Sequence changes in an antibody Fv designed against a bacterial BON domain-containing protein

The target had the sequence: MAGPIDLEVNRQVRKILIRHWIDLGRVLFRSVQGSVTVRGTLERIAGVSEPLTPTIVATIFFELKRAPDVRRLTVDLTNWKEEAGNWKRVEASDITPAAPPSTGVGGTYRIADSTP

The starting Fv had the sequences: VH: DVQLQESGPSLVKPSQTLSLTCSVTGDSRSVRHISWIRKFPGNRLEYMGYVDEDGDTTYNPSLKSRISITRDTSKNQYYLDLNSVTTEDTATYYCANIHLNYWGQGTLVTVSA VL: DIVLTQSPATLSVTPGNSVSLSCRASQSVSHFLHWYQQKSHESPRLLIKFATSRVSGIPSRFSGSGSGTDFTLSINSVETEDFGMYFCQQSYSDPGTFGGGTKLEIK

Computed backbone of the complex, before any changes:
């Protein structure tokens, strides 16, 4: 159940993603009682941005974890995965073709493909 | 490519509302967040605020009581309203995307009695 | 607000010489510092993003350096088309703010 604190958390998350030039049309995020879920595809806007690197991705999620009132961060991206504390881009050959999205949590979440 | 263009009156009287429109044409996927910036005589730039793709706004605190940025997604247009203007609001007004890499040509608005 | 102080306010240079423009932030903006050029009667043009990354199409004589609070825009071998205003802009904290500008003019 989202409360008033979650509106401000969502604004902070959005500002951090915008600051890193992330294409907000491809990523989904939502806070519920300070528990933030980030799903979808994490990419920078086309045409004017250099591609994300593992270091930049790590920086983005470090900033998200430290944003005011963020209590927990869960990341489920189609194009990035975290292994042993390091971020790696998911290879195109590793991506399962789109399955129908699942709406396992109420709200406006768009569930990313089941595997990165 | 994407193009942004400002339109609106060039002369506004003190105490009135300054209203401008930013029209976005071309591939608008890269321009889903619109900022308004103004340049005063003497070349000082001021970031006024923005509206994001969800319709949420962030305003410069110095303008917060007077500014409204809105949008009409069906027309790909974005609007700036600045209330209760004074001669100190005379400036060239620009719209740009949030990252400030696409700019309109700017429109000079003079506030004069 | 984060204040960006640009120096010098005016820089007179003979074409062919190199220059450096300074931007100093009142508090750390990490790498979220960008450089713009504005010629007379034109809109600002983004030159350098994230302190050091030149935008595609910007000549290689432009380069940026710095992080945190101290930033520099360098122009090697200034050309006549380079004269105009130069602004730094931070996107680290809302509201985004601009420096006061440096006017680059012909000596």
């Amino acid at each position: 159940m989202a409360g008033p604190i979650d509106l401000e958390v969502n604004r902070q998350v959005r500002k951090i993603l915008i600051r890193h030039w992330i294409d907000l049309g491809r990523v989904l995020f939502r806070s519920v009682q300070g528990s933030v879920t980030v799903r979808g595809t994490l990419e920078r806007i086309a045409g004017v941005s250099e591609p994300l690197t593992p270091t930049i991705v790590a920086t983005i999620f470090f900033e998200l974890k430290r944003a005011p009132d963020v209590r927990r961060l869960t990341v489920d991206l189609t194009n990035w995965k975290e292994e042993a504390g390091n971020w790696k881009r998911v290879e195109a050959s590793d991506i399962t073709p789109a399955a129908p999205p699942s709406t396992g949590v109420g709200g406006t979440y768009r569930i990313a493909d089941s595997t990165p | 490519d994407v193009q942004l263009q400002e339109s609106g009156p060039s002369l506004v009287k003190p105490s009135q509302t300054l209203s401008l429109t930013c029209s976005v044409t071309g591939d608008s996927r890269s321009v889903r967040h619109i900022s308004w910036i103004r340049k005063f005589p003497g070349n000082r730039l001021e970031y006024m605020g923005y509206v994001d793709e969800d319709g949420d706004t962030t305003y410069n605190p110095s303008l917060k009581s007077r500014i409204s940025i809105t949008r009409d997604t069906s027309k790909n247009q974005y609007y700036l309203d600045l209330n209760s203007v004074t001669t100190e609001d005379t400036a060239t007004y620009y719209c740009a995307n949030i990252h400030l890499n696409y700019w309109g040509q700017g429109t000079l608005v003079t506030v004069s009695a | 607000d984060i204040v960006l102080t640009q120096s010098p306010a005016t820089l007179s240079v003979t074409p062919g010489n190199s220059v450096s423009l300074s931007c100093r932030a009142s508090q750390s903006v990490s790498h979220f510092l960008h450089w713009y050029q504005q010629k007379s009667h034109e809109s600002p043009r983004l030159l350098i993003k994230f302190a050091t990354s030149r935008v595609s199409g910007i000549p290689s004589r432009f380069s940026g350096s710095g992080s945190g609070t101290d930033f520099t825009l360098s122009i090697n071998s200034v050309e006549t088309e380079d004269f105009g205003m130069y602004f730094c802009q931070q996107s680290y904290s809302d509201p985004g703010t601009f420096g006061g500008g440096t006017k680059l003019e012909i000596k």

The site comprised a helical stretch of the target, including R11, R14, K15, I18, R19 and H20, and loop residues at W21–L24 and R44–E50. Binder residues are marked VH or VL and numbered sequentially along each chain; unmarked residues belong to the target. All structures and binding effects were computed, not measured, and may be mistaken. Each mutant was compared with the parent sequence, meaning the best design up to that point.

VL F32Y, in CDR-L1, was predicted to weaken binding greatly. The phenylalanine had packed against R19 and H20, whereas the mutant could not be placed reliably on the target. Tyrosine adds only a hydroxyl, so this spot may have lacked room for it or a partner to hydrogen-bond with it.

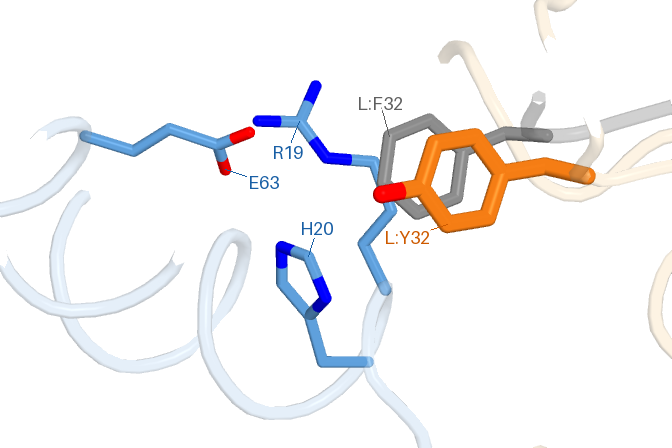
VL F32Y is shown near R19, H20 and E63, with the old side chain gray, the new one orange and target residues blue. Each close-up shows one of several predicted models, with close polar atoms joined by dashes; only those that persist from model to model count as bonds in the text.

For VH T58Y, in CDR-H2, the prediction was weaker binding. Threonine had formed a hydrogen bond with R11, and the mutant's position on the target was uncertain. Tyrosine holds its hydroxyl much farther from the backbone and may have been unable to preserve that bond.

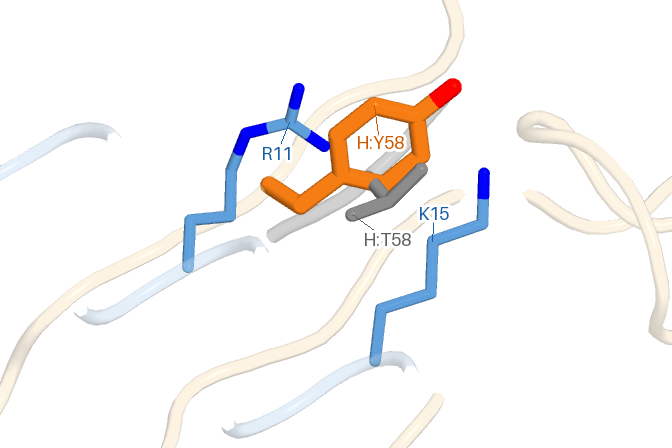
VH T58Y is shown near R11 and K15.

VH T58L, at the same position, was predicted to weaken binding severely. Again no dependable model of the complex emerged. Leucine's side chain cannot hydrogen-bond, so the two results together suggested that the starting design relied on the link to R11.

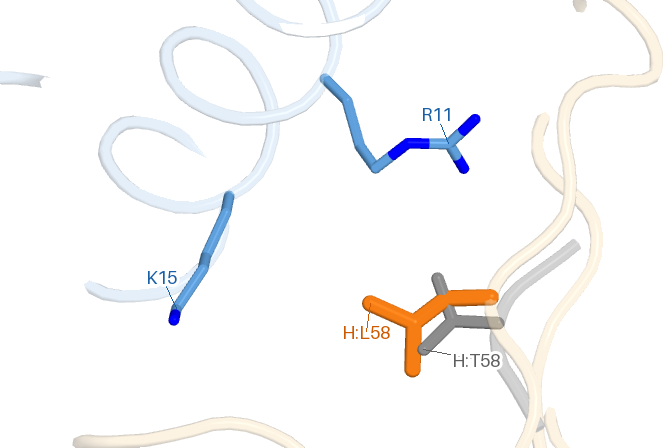
VH T58L is shown near R11 and K15.

The CDR-L2 change VL S53D was predicted to weaken binding sharply. Serine had hydrogen-bonded to E50, and with aspartate the binding mode was unresolved. Repulsion between neighboring carboxylates was a plausible cause.

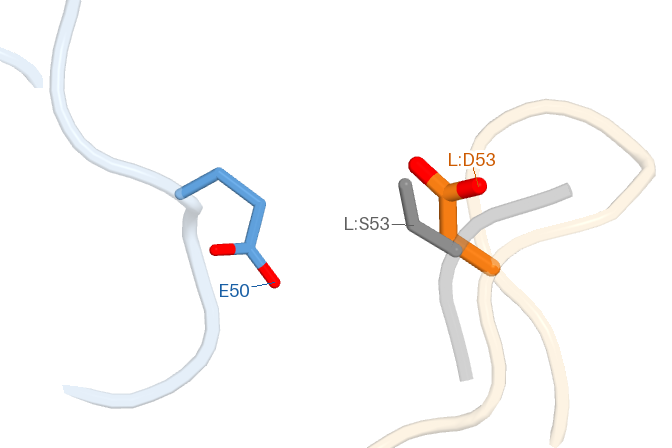
VL S53D is shown near E50.

VL S91G, in CDR-L3, was predicted to strengthen binding and was carried forward. Both serine and glycine only grazed R19. Elsewhere, VH H99 lost its hydrogen bond to the I18 backbone, and VH N101 its packing against V48. These contacts did not explain the gain, although glycine may have let the loop settle more comfortably.

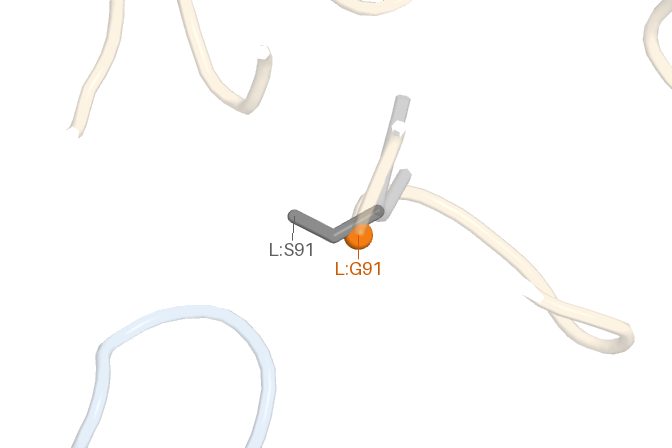
VL S91G is shown with no target residue close enough to draw.

Together, VH D52S/H99F and VL F50R/G91V were predicted to weaken binding greatly. In the parent sequence, VH D52 formed a salt bridge with R14, VH H99 packed against I18, W21 and I45, and VL F50 lay against H20, W21 and R44. The mutant yielded no trustworthy arrangement. Arginine near R44 might have been repelled, and valine might have crowded CDR-L3, but no single change could be blamed.

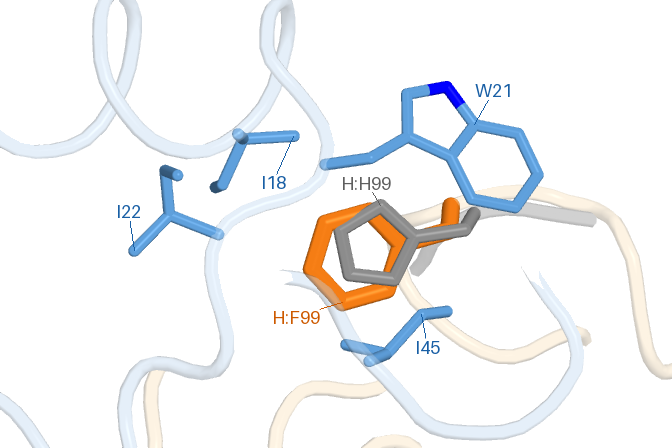
VH H99F is shown near I18, W21, I22 and I45.

With VL S93E, in CDR-L3, binding was predicted to strengthen, and this mutant became the parent sequence. Serine had made no persistent contact, whereas glutamate formed a salt bridge with K15. Its length and negative charge appeared well suited to this basic face of the helix.

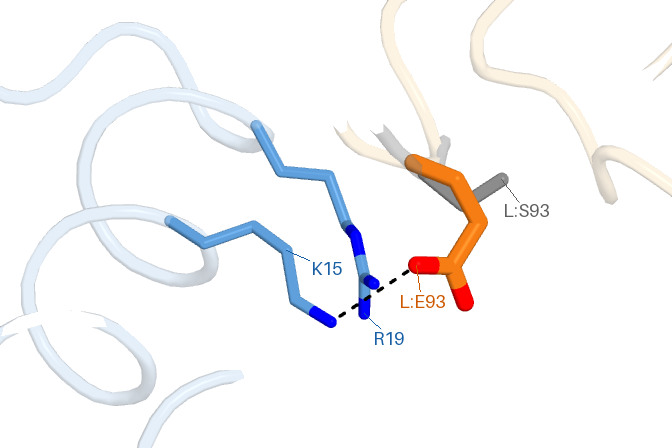
VL S93E is shown near K15 and R19.

The combination of VH E53H/D56E/T58L and VL G96T was predicted to strengthen binding, and all four changes were kept. In CDR-H2, VH H53 packed against L24, which glutamate had scarcely reached, and VH E56 packed against R14 in place of the aspartate's salt bridge. VL E93 gained packing against K15, while neither VH L58 nor VL T96 held a contact. A ring may suit the hydrophobic L24 better than a carboxylate, but its contribution was not isolated. VH T58L had been damaging earlier; by now the threonine only brushed R11, so there was probably little left to lose.

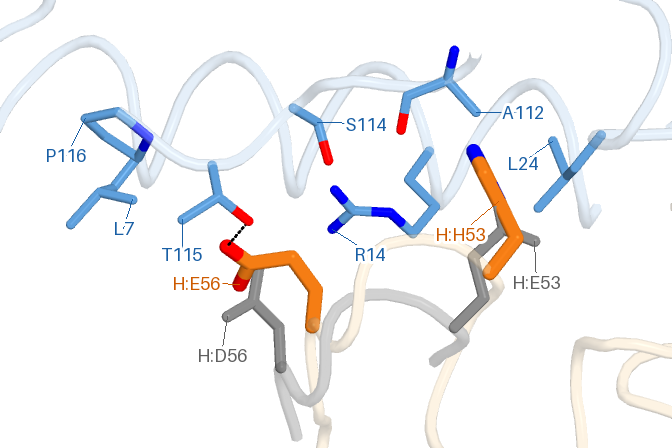
VH D56E/E53H is shown near L7, R14, L24 and the target's C-terminal residues.

A large weakening of binding was predicted for VH E56Q/N97E with VL H34R/F50W. VL W50 made broader contact than phenylalanine had, adding H20, E50 and a hydrogen bond to the R19 backbone, and VL R34 still lay against W21. However, VH Q56 made only marginal contact, VH E97 made nothing stable, and the Fv shifted. Despite new hydrogen bonds elsewhere, packing was lost between VH Y50 and I18, VH H53 and L24, and VH N101 and V48. Larger side chains around W21 may have displaced VH, though the changes were not tested separately.

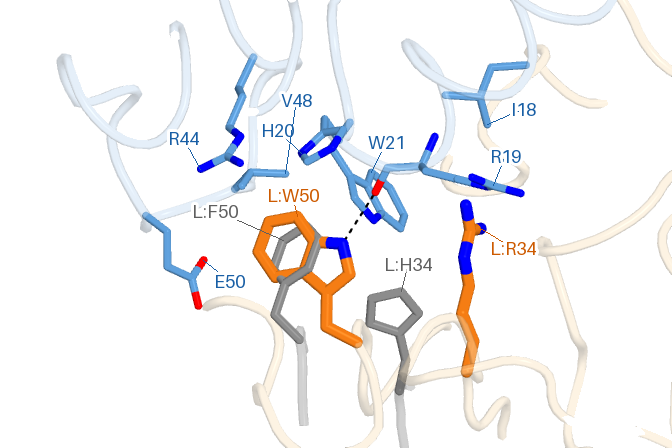
VL F50W/H34R is shown near I18–W21, R44, V48 and E50.

VH N101Q, in CDR-H3, left predicted binding essentially unchanged and was not kept. The longer amide retained packing against V48, reached W21 and hydrogen-bonded to S49. VH H53 also gained contacts with the L24 backbone and G25, but VL K49 no longer packed against V48. The added contacts thus brought no net benefit.

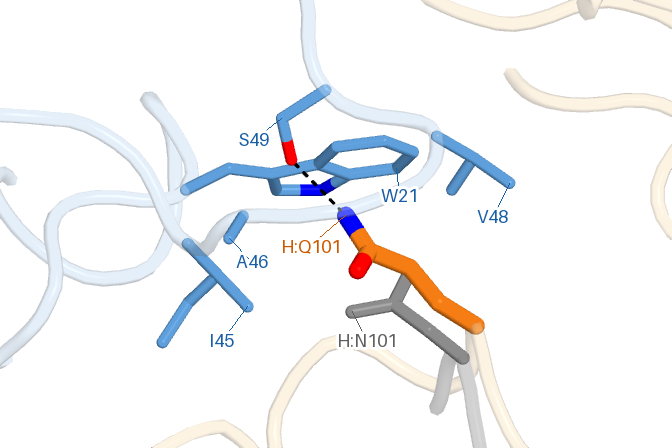
VH N101Q is shown near W21, I45, A46, V48 and S49.

VH R29K/Y50R combined with VL F32H/Y92K was predicted to weaken binding. VH Y50 had packed against R14 and I18, but arginine hardly met either. VL H32 and VL K92 preserved their predecessors' contacts, the histidine adding a hydrogen bond to the R19 backbone, and VH position 29 stayed out of contact. VL E93 gained a salt bridge with R19 but lost packing against K15. Losing the tyrosine's packing and adding positive charge beside a basic helix were both possible causes.

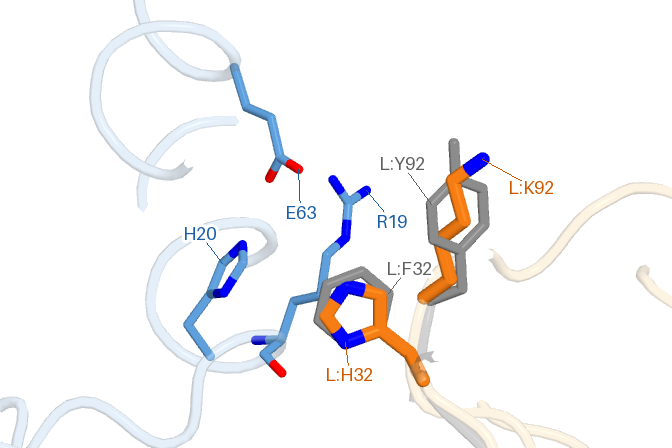
VL F32H/Y92K is shown near R19, H20 and E63.

VL S53T made no appreciable difference to predicted binding and was set aside. Serine by then lay only at the fringe of E50, and threonine made no lasting contact; some VL packing against V48 and K15 was also lost. Unlike aspartate, threonine brought no negative charge toward E50, which may explain why it was tolerated.

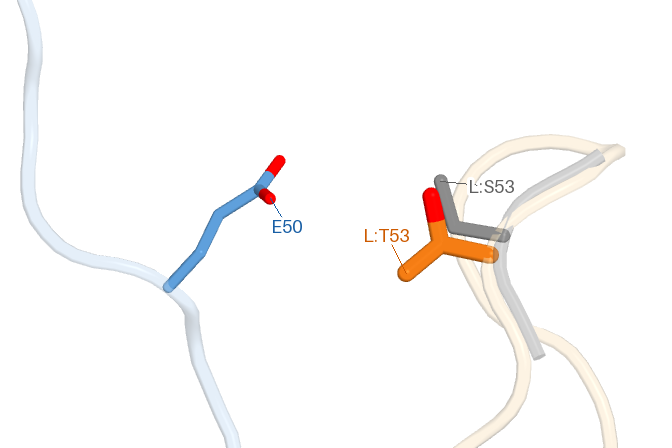
VL S53T is shown near E50.

For VL P95V, in CDR-L3, predicted binding was about the same, and the parent sequence stood. Neither residue engaged the target consistently. VL E93 lost its packing against K15, apparently at little cost.

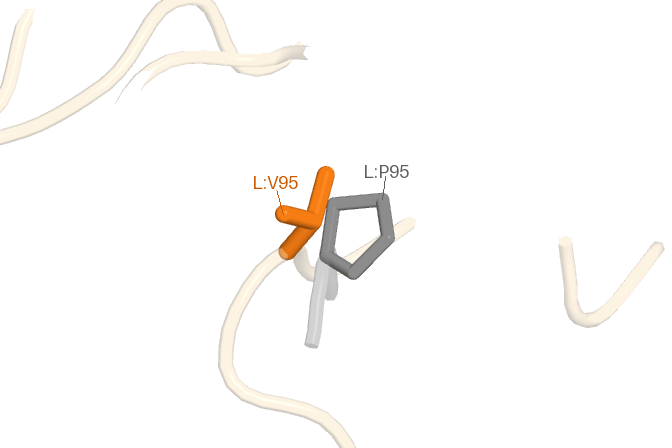
VL P95V is shown without target residues, none being close enough to draw.

VH D52L, in CDR-H2, was predicted neither to strengthen nor to weaken binding, and was not adopted. Leucine exchanged the salt bridge with R14 for packing against R14 and L24. The Fv shifted, VH H53 lost L24, and VH H99 lost a hydrogen bond to the I22 backbone. Meanwhile VH E56 formed a salt bridge with R14, which may have compensated.

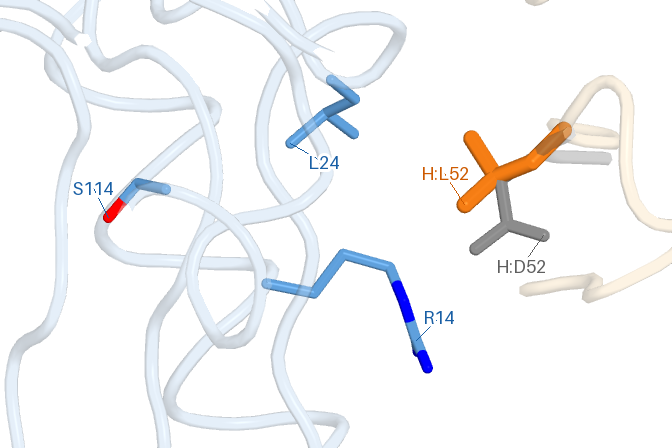
VH D52L is shown near R14, L24 and S114.

Predicted binding also held steady with VH R29I/S30A/H33S/H99Q, which was not carried forward. In CDR-H1, positions 29 and 30 remained out of contact, and serine gave up the packing of VH H33 against L24. In CDR-H3, glutamine kept W21 and I45 but lost I18 and the hydrogen bond to I22. VH H53 gained a hydrogen bond to the L24 backbone and packing against G25, perhaps offsetting these losses.

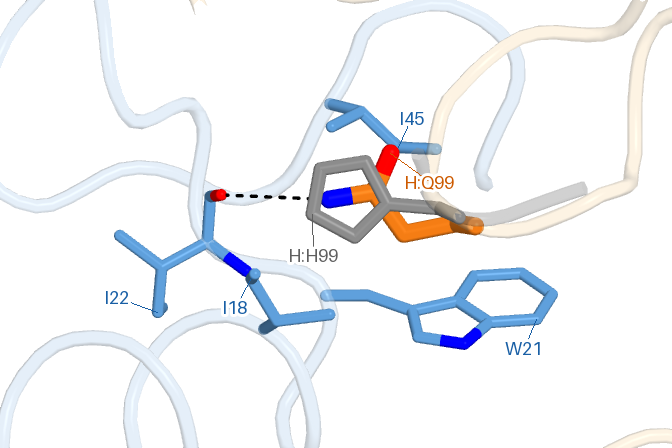
VH H99Q is shown near I18, W21, I22 and I45.

VH D52A had little effect on predicted binding, so aspartate was retained. Alanine lost the salt bridge and only skimmed R14, while some VL packing against V48 and K15 disappeared. Together with the leucine result, this suggested that the salt bridge from VH D52 was dispensable in this parent sequence.

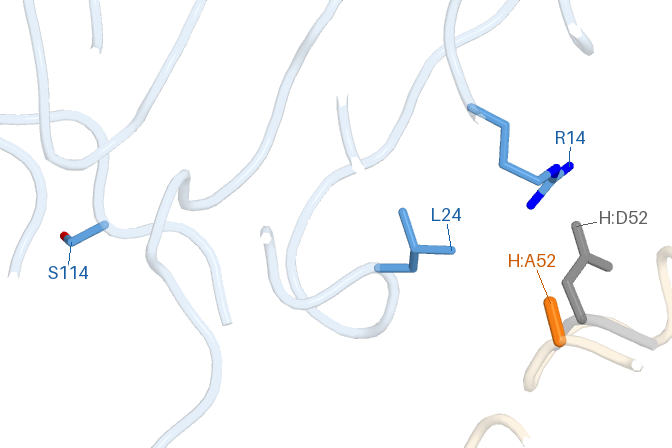
VH D52A is shown near R14, L24 and S114.

The best design overall carried VH E53H/D56E/T58L and VL S91G/S93E/G96T. It was predicted to bind far more strongly than the starting Fv, with a confidently modelled interface. Its sequences were: VH: DVQLQESGPSLVKPSQTLSLTCSVTGDSRSVRHISWIRKFPGNRLEYMGYVDHDGETLYNPSLKSRISITRDTSKNQYYLDLNSVTTEDTATYYCANIHLNYWGQGTLVTVSA VL: DIVLTQSPATLSVTPGNSVSLSCRASQSVSHFLHWYQQKSHESPRLLIKFATSRVSGIPSRFSGSGSGTDFTLSINSVETEDFGMYFCQQGYEDPTTFGGGTKLEIK

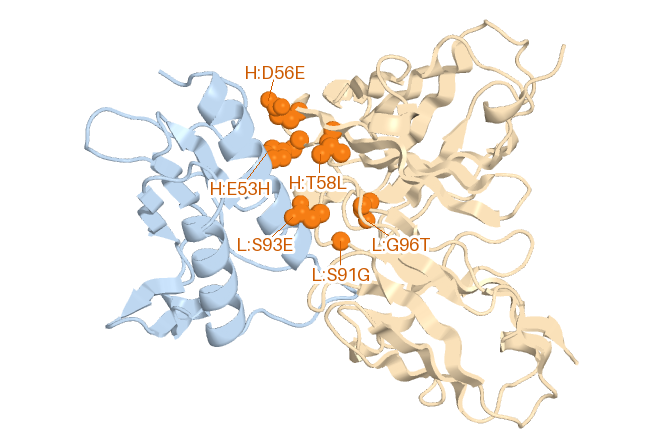
The final complex is shown with the target pale blue, the binder pale orange and the changed side chains as orange spheres.

Overall, the predictions favored a binder that surrounded the target's hydrophobic residues and met its basic helix with acidic or aromatic side chains. W21 was enclosed by VH H99 and VL H34, L46, K49 and F50, while VH Y50, I98 and H99 covered I18. Phenylalanine was preferred to tyrosine at VL 32, against R19 and H20. The best-supported single changes were glutamate at VL 93, opposite K15, and glycine at VL 91. Histidine at VH 53 added packing against L24, although it was tested only in combination. VH 52 accepted acidic or aliphatic residues, and a small neutral side chain suited VL 53.

The predictions argued against an acid beside E50 and against removing the hydrogen bond from VH 58 to R11 while the interface still used it. Less certainly, since the evidence came from combined changes, they disfavored added positive charge near R14, R19 or R44 and larger side chains around W21.